# Fitting a helical minibinder to an AraC-type DNA-binding protein

The site on this AraC-type DNA-binding protein from Eubacteriales mixes two kinds of chemistry. Aromatic and aliphatic side chains lie among asparagines, serines and histidines, spread over helices and loops. A binder has to cover the greasy groups without leaving the polar ones cut off from water and short of partners.

The target sequence, possibly a single domain of the protein, is: MIYQNEFLVNHHELYTLIYNGNLKTALLVFAEHCNQLEQVSLQQIRLYLSSLNHGIYNYILINEMISLHDCCVKNDQLLLQCSSTNFHTIGKTILINYSNCKEYLIEKHENEHIKKAIIYIHNHLGDTLSLQSVCEAINLNHCYLCDLFKREVHMTFSEYVLQQRINLAKQLLRTTNLSMTFIAMRCGFNTVSYFSTCFKKVEGVTPSSIKRG

The starting design, a 66-residue minibinder with two main helices, is: GVLEMYHRVNRDGAEADAALHRYKKLQRRRRRGEGVDPREFREARAEFFRLRRRWKRDFDRFQAAL

A model of the two together, with the target as the first chain:
Amino acid sequence: MIYQNEFLVNHHELYTLIYNGNLKTALLVFAEHCNQLEQVSLQQIRLYLSSLNHGIYNYILINEMISLHDCCVKNDQLLLQCSSTNFHTIGKTILINYSNCKEYLIEKHENEHIKKAIIYIHNHLGDTLSLQSVCEAINLNHCYLCDLFKREVHMTFSEYVLQQRINLAKQLLRTTNLSMTFIAMRCGFNTVSYFSTCFKKVEGVTPSSIKRG
Amino acid sequence: GVLEMYHRVNRDGAEADAALHRYKKLQRRRRRGEGVDPREFREARAEFFRLRRRWKRDFDRFQAAL
């Protein structure tokens, strides 16, 4: 009973290894599972492999918002041929098929690139920020990042930066006694006048209406 | 049982995938400059994340039963 629960929990490790690009380790972990699978029925082996296939598919879908439906269907078709003599090969093929999926590799890289851009932006809201300066800082092509940002963030770089600067300003207005001039400068605005105009456009109210104390 | 929990997790995943497809379709339309109701866009996104939370709960229950 406890042994079987530990065996099924080891499924989850395979999901995370594939998700993180660690095919070599995933194949080693699967080889260890195969020693246990040799001791169970073919029905249980097929359930394990089906659960592995759908587990990886669901894990990537939920965590990266990437649908690998075609890969999942392809692997389900492989499982129709599963036997007591070939289940090692089928399991390895499932792992390899997810690890080598071009659509996944491309989209995962894009997700990582946008995360890097967002982290850099948030750490430099008080500084001069341009798409060019972000691209230089994270070593990406300007046109590539521009297009990626629009696709994944659903607004322009300038719109995103403005919204984040206003969010920071709201936090400072509510939690500090800093002057309007200091808050504007801290959030990367050149003048209090422009800050106030942008704040009202984004929030619908003036900065002074939010400031406590 | 465990088998019913497994099937529930898979149904949750299929629903989340369908919701993600609708959400991404609206995203592509917005990028192309086509008119997309902002409320419809927010609702599609909220539906996906609601289904993702449900999947996470059911997945955790399935793992705990193993």

All structures and binding outcomes here are predicted, and none is measured. Each mutant is built on the template, the best design so far, and compared with it. Mutations always refer to the binder.

## The second helix

F59V replaces an aromatic ring in the second helix. The starting design has no reliable docked position, so F59 has no contacts we can assign. The model suggests that F59V leaves affinity lower than before. The mutant is not placed convincingly either, so there is no interface to explain the difference.

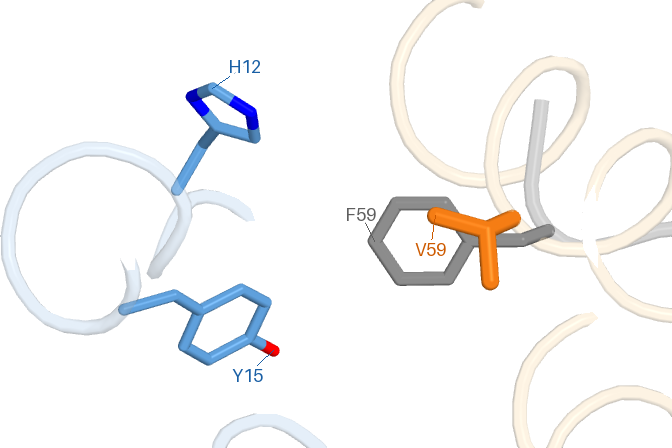
The F59V site near target H12 and Y15, with the old side chain gray, the new one orange and target residues blue, as in all the close-ups. These views use one predicted model apiece and draw its polar contacts as dashes; the text counts only contacts that most of the models share.

K56R and Q63V come together on the same helix, again with no dependable contacts for the old residues. The double mutant's predicted grip is far tighter than before, and it becomes the template. The binder now docks in a defined way: R56 lies against target I62 and hydrogen-bonds to target N63, while V63 rests on target H12. A guanidinium offers a broad face and several donors, and valine offers a compact nonpolar surface, so either could help. We cannot divide the credit.

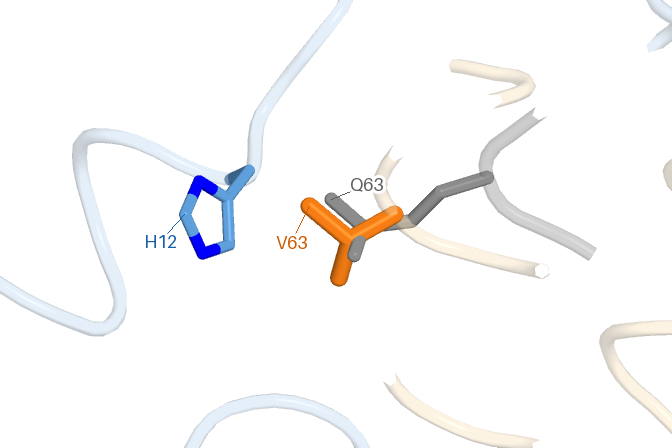
Q63V beside target H12.

## Along the first helix

V2Y and R31N alter opposite ends of the first helix. V2 sits against target N5 and F7, while R31 lies along target R151 and hydrogen-bonds to its backbone. Computationally, this mutant binds less well than the template. Y2 moves to target Y3 and L8 and hydrogen-bonds to target S51, but N31 only grazes target K150, H154 and M155. Elsewhere, binder Y6 leaves target F7, binder N10 loses its bond to target N58, and binder F49 leaves target M65. The new contacts apparently fail to repay these losses, though neither mutation can be blamed alone.

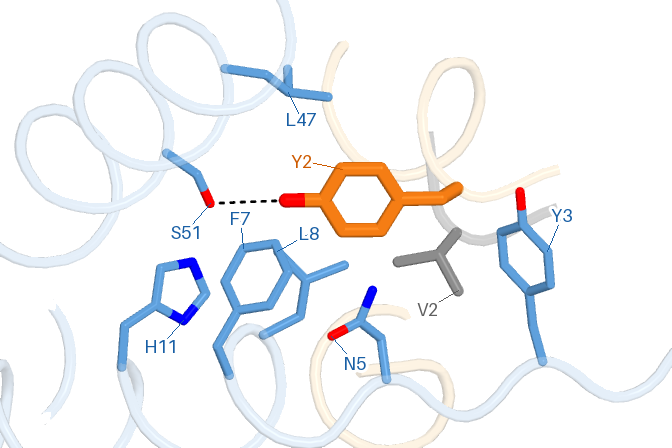
V2Y among target Y3, N5, F7, L8, H11, L47 and S51.

A16V enlarges a residue that makes no consistent contact with the target. In the prediction, it seems unfavorable to binding. V16 does reach target L61 and I62, so the contacts do not explain the result. Valine's lower helix propensity may cost more than the added packing returns.

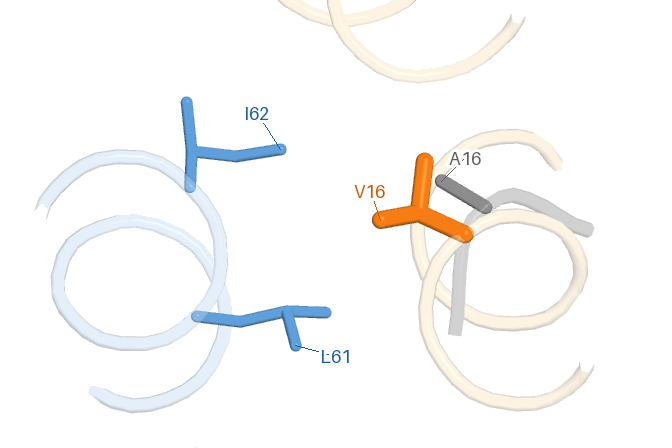
A16V next to target L61 and I62.

L20I swaps isomers at a position that packs against target M65. Predicted binding is far worse than the template's, and the complex loses its defined arrangement. Hydrophobicity hardly changes, which points to shape: isoleucine branches right beside the backbone, and may neither sit as easily in the helix nor meet the methionine as leucine does.

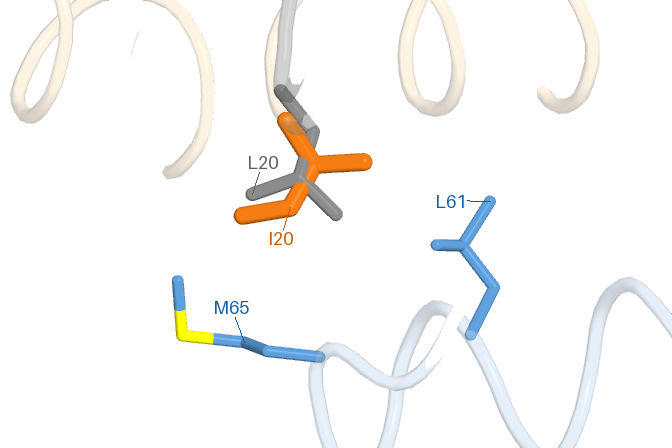
L20I with target L61 and M65.

## The target's tyrosines and N-terminal loop

F59Y adds a hydroxyl to the binder ring that now lies against target Y15 and Y59. The model suggests that this leaves affinity lower than before. The new tyrosine keeps both neighbors, and also touches and hydrogen-bonds to target H12. One possibility is that the bond does not repay stripping water from the hydroxyl, but the contacts themselves show no loss.

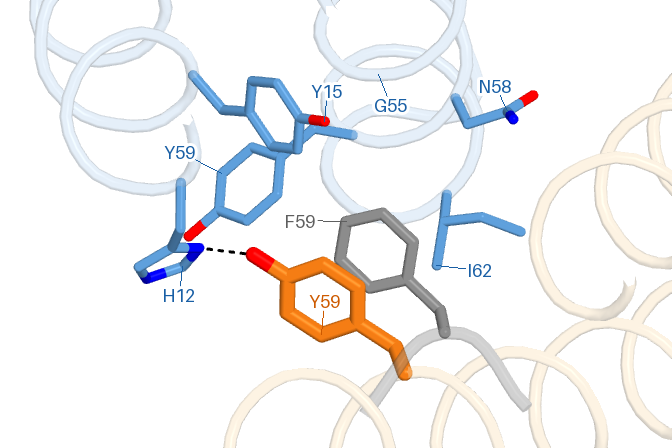
F59Y with target H12, Y15, G55, N58, Y59 and I62.

L66N changes the binder's last residue, whose side chain nestles against target F7, N10 and H11 while its backbone hydrogen-bonds to target N5. This mutant's modelled grip is far looser, and no trustworthy docking remains. Asparagine is close to leucine in size, but its amide is probably a poor cover for the phenylalanine ring.

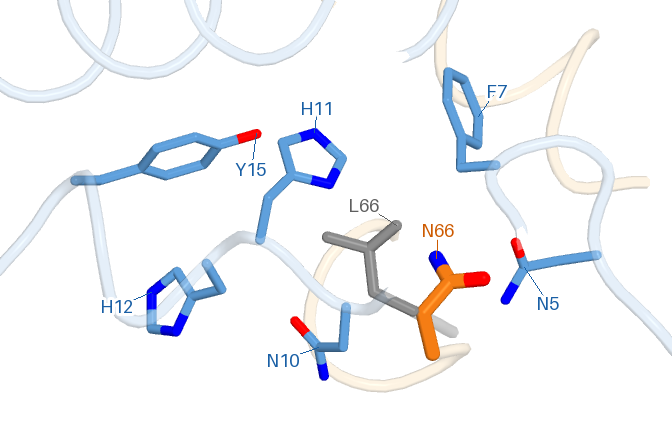
L66N laid onto the template's pose, near target N5, F7, N10, H11, H12 and Y15.

F59I puts an aliphatic side chain in place of the ring that meets target Y15 and Y59. Computationally, the mutant binds far less well than the template, and it cannot be placed with confidence. Since tyrosine at least preserves docking, a flat aromatic face seems to matter here, beyond simple greasiness.

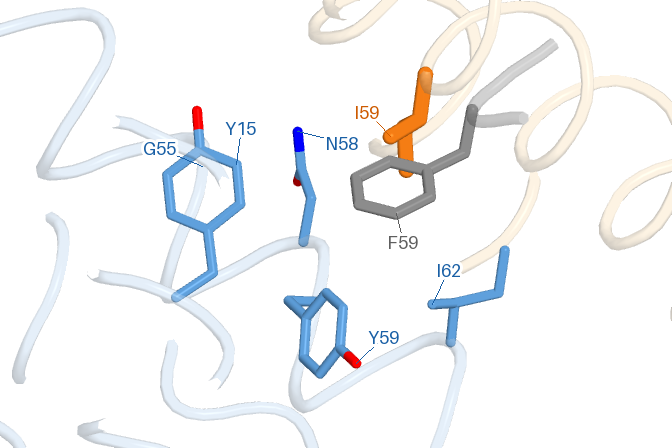
F59I with target Y15, G55, N58, Y59 and I62.

G13Y introduces a large side chain in the first helix, where glycine just brushes target Y57, N58 and L61. It seems strongly unfavorable to predicted binding, and the docked arrangement is lost. The helix probably passes too close to the target here to admit a ring, so sparse contact need not mean spare room.

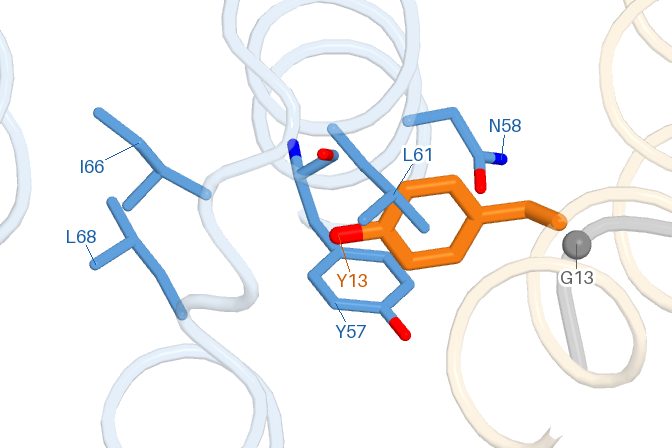
G13Y laid onto the template's pose, near target Y57, N58, L61, I66 and L68.

L66A trims the terminal leucine that covers target F7, N10 and H11. Computed binding is worse than the template's. The binder shifts, with A66 only skimming target N10 and H12. Binder W55 gains target Y59 and binder F62 gains target V9, but binder V2 and Y6 both come off target F7, and Y6 loses its bond to target S50. Taken with the asparagine result, this suggests that a sizeable nonpolar side chain at 66 helps seat the neighboring start of the first helix too.

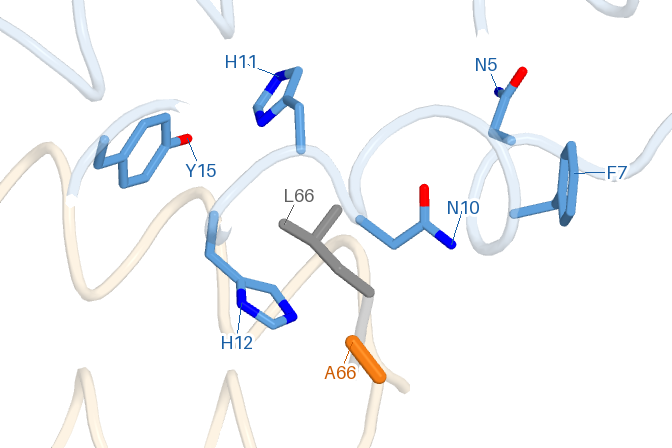
L66A with target N5, F7, N10, H11, H12 and Y15.

F59V returns, this time in a template where the ring has known partners, target Y15 and Y59. The model suggests that affinity is now far lower than before, with no credible binding position. Valine shares isoleucine's β-branch and has even less reach, consistent with these tyrosines needing a ring to pack against.

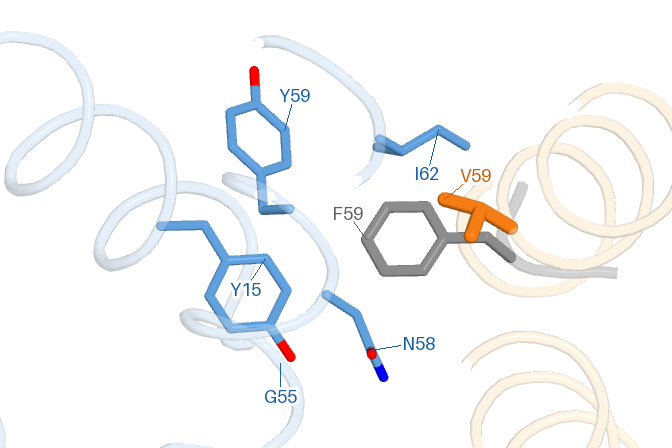
F59V with target Y15, G55, N58, Y59 and I62.

## The target helix from L47 to I62

N10T changes a first-helix asparagine that lies on target H54 and hydrogen-bonds to target N58. The mutant's predicted grip is far looser, and its placement becomes uncertain. Threonine is still polar, but it is shorter and β-branched, and probably cannot reproduce the amide's fit against these residues.

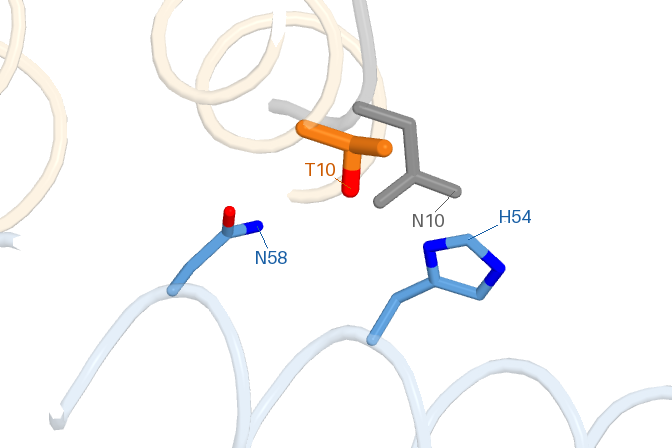
Binder mutation N10T beside target H54 and N58.

W55E replaces a second-helix indole that rests on target N58 and I62. Computationally, this mutant binds far less well than the template, with no settled docking. The likely trouble is that it removes nonpolar cover from the isoleucine and brings in a carboxylate that is costly to dehydrate.

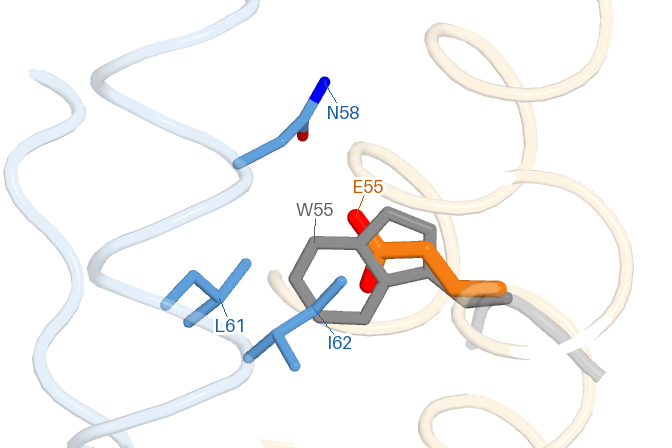
W55E laid onto the template's pose, near target N58, L61 and I62.

Y6F removes the hydroxyl from a first-helix residue that packs against target F7, L47 and S51 and hydrogen-bonds to target S50. The change seems unfavorable to modelled binding. F6 retains only S51. Binder V2 and F62 lose target F7, binder V63 loses target H12, and binder R31 comes close to the like charge of target R151. The hydroxyl may hold the ring, and with it the helix, in register.

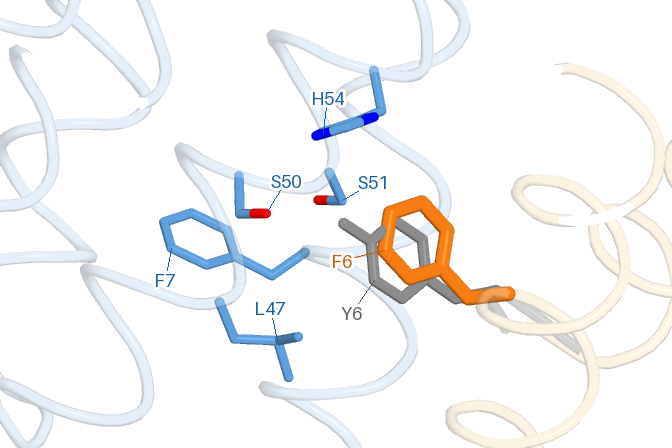
Y6F with target F7, L47, S50, S51 and H54.

## Around target I62

R52I replaces a second-helix arginine that lies along target I62 and hydrogen-bonds to its backbone. Predicted binding is far worse than the template's, and no well-defined complex emerges. Isoleucine could supply nonpolar contact, but it lacks arginine's length and has no side-chain donor for a backbone carbonyl. Either deficit could matter.

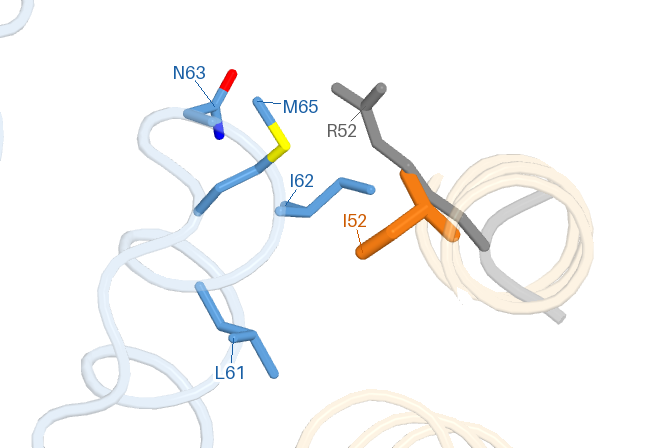
R52I with target L61, I62, N63 and M65.

R56Y, a helical turn further on, replaces the arginine that packs on target I62 and hydrogen-bonds to target N63. The model suggests that it leaves affinity higher than before, so this mutant becomes the template. Y56 keeps both interactions, and binder W55 gains contact with target Y59. A rigid ring may cover the isoleucine with less loss of flexibility, and the positive charge appears dispensable.

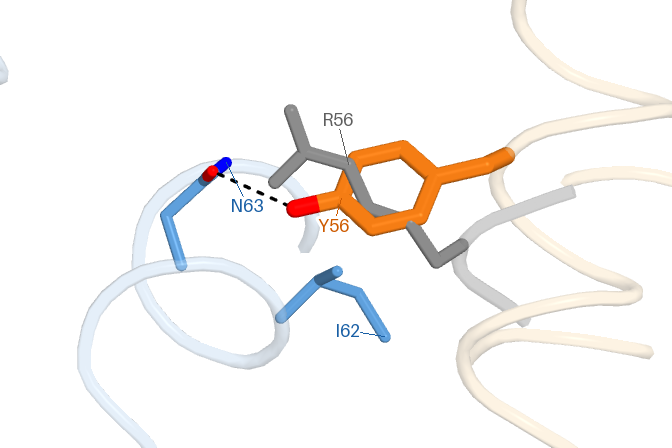
R56Y beside target I62 and N63.

W55L shrinks the neighboring tryptophan, which now touches target N58, Y59 and I62. The mutant's predicted grip is far tighter than before, and it is carried forward. L55 settles on target L61 and I62. Binder R52 hydrogen-bonds to the backbone of target I62 and picks up target M65, while binder Y6 gains a bond to the backbone of target S50. In exchange, binder N10 loses its bond to target N58, binder D17 comes off target L61, and binder Y23 comes off target M65. Set beside the glutamate result, this suggests that position 55 needs nonpolar surface, and that leucine lets the helices seat better than the bulky indole does.

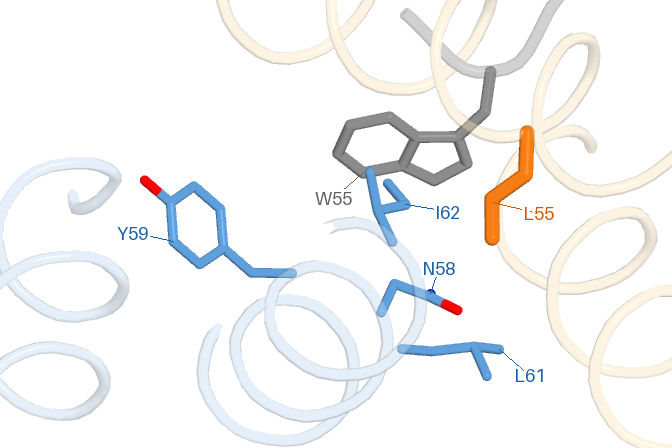
W55L with target N58, Y59, L61 and I62.

## What this target wants

That mutant is the best design overall, with a confidently modelled interface and predicted binding far better than the start's. It differs from the start by W55L, K56Y and Q63V.

Its sequence is: GVLEMYHRVNRDGAEADAALHRYKKLQRRRRRGEGVDPREFREARAEFFRLRRRLYRDFDRFVAAL

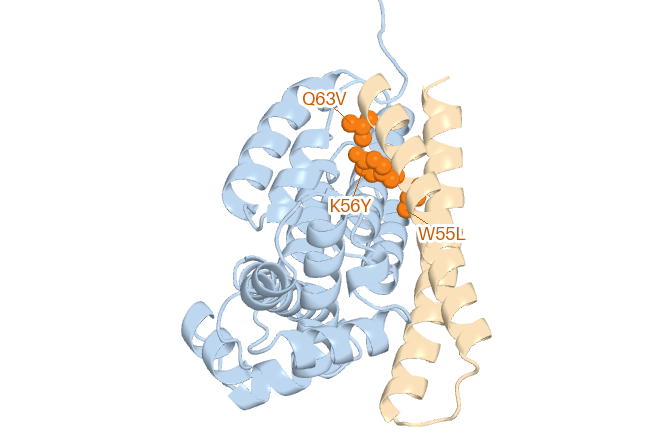
The whole final complex, with the target pale blue, the binder pale orange and the side chains that differ from the start as orange spheres.

The predictions favor well-fitted nonpolar cover for the target's L61, I62 and M65. On the binder, that means leucine at 20 and 55 and tyrosine at 56, supported by F48 and F49. Y56 packs on target I62 in the final model, where its bond to target N63 is no longer evident. Target Y15 and Y59 are best met by phenylalanine at binder 59. Target F7 gathers binder V2, L3, Y6, F62 and L66, with leucine preferred at the terminus, while binder V63 covers target H12.

The favored polar residues have specific geometry: binder Y6 bonding to target S50, binder N10 lying on target H54, and binder R52 reaching the backbone of target I62. The final model also links binder D17 to target Y57 and S67, binder K24 to target E107, binder Q27 to target H154 and binder R31 to the backbone of target R151, though none of these is tested alone.

The predictions argue against a large ring at binder 13, a carboxylate at 55, a small or polar residue at 66, and β-branched replacements at 10, 16, 20, 52 and 59. An added contact is not enough, as A16V and F59Y show. What the models favor is a side chain whose shape and polarity suit its own patch while leaving the rest of the binder well seated.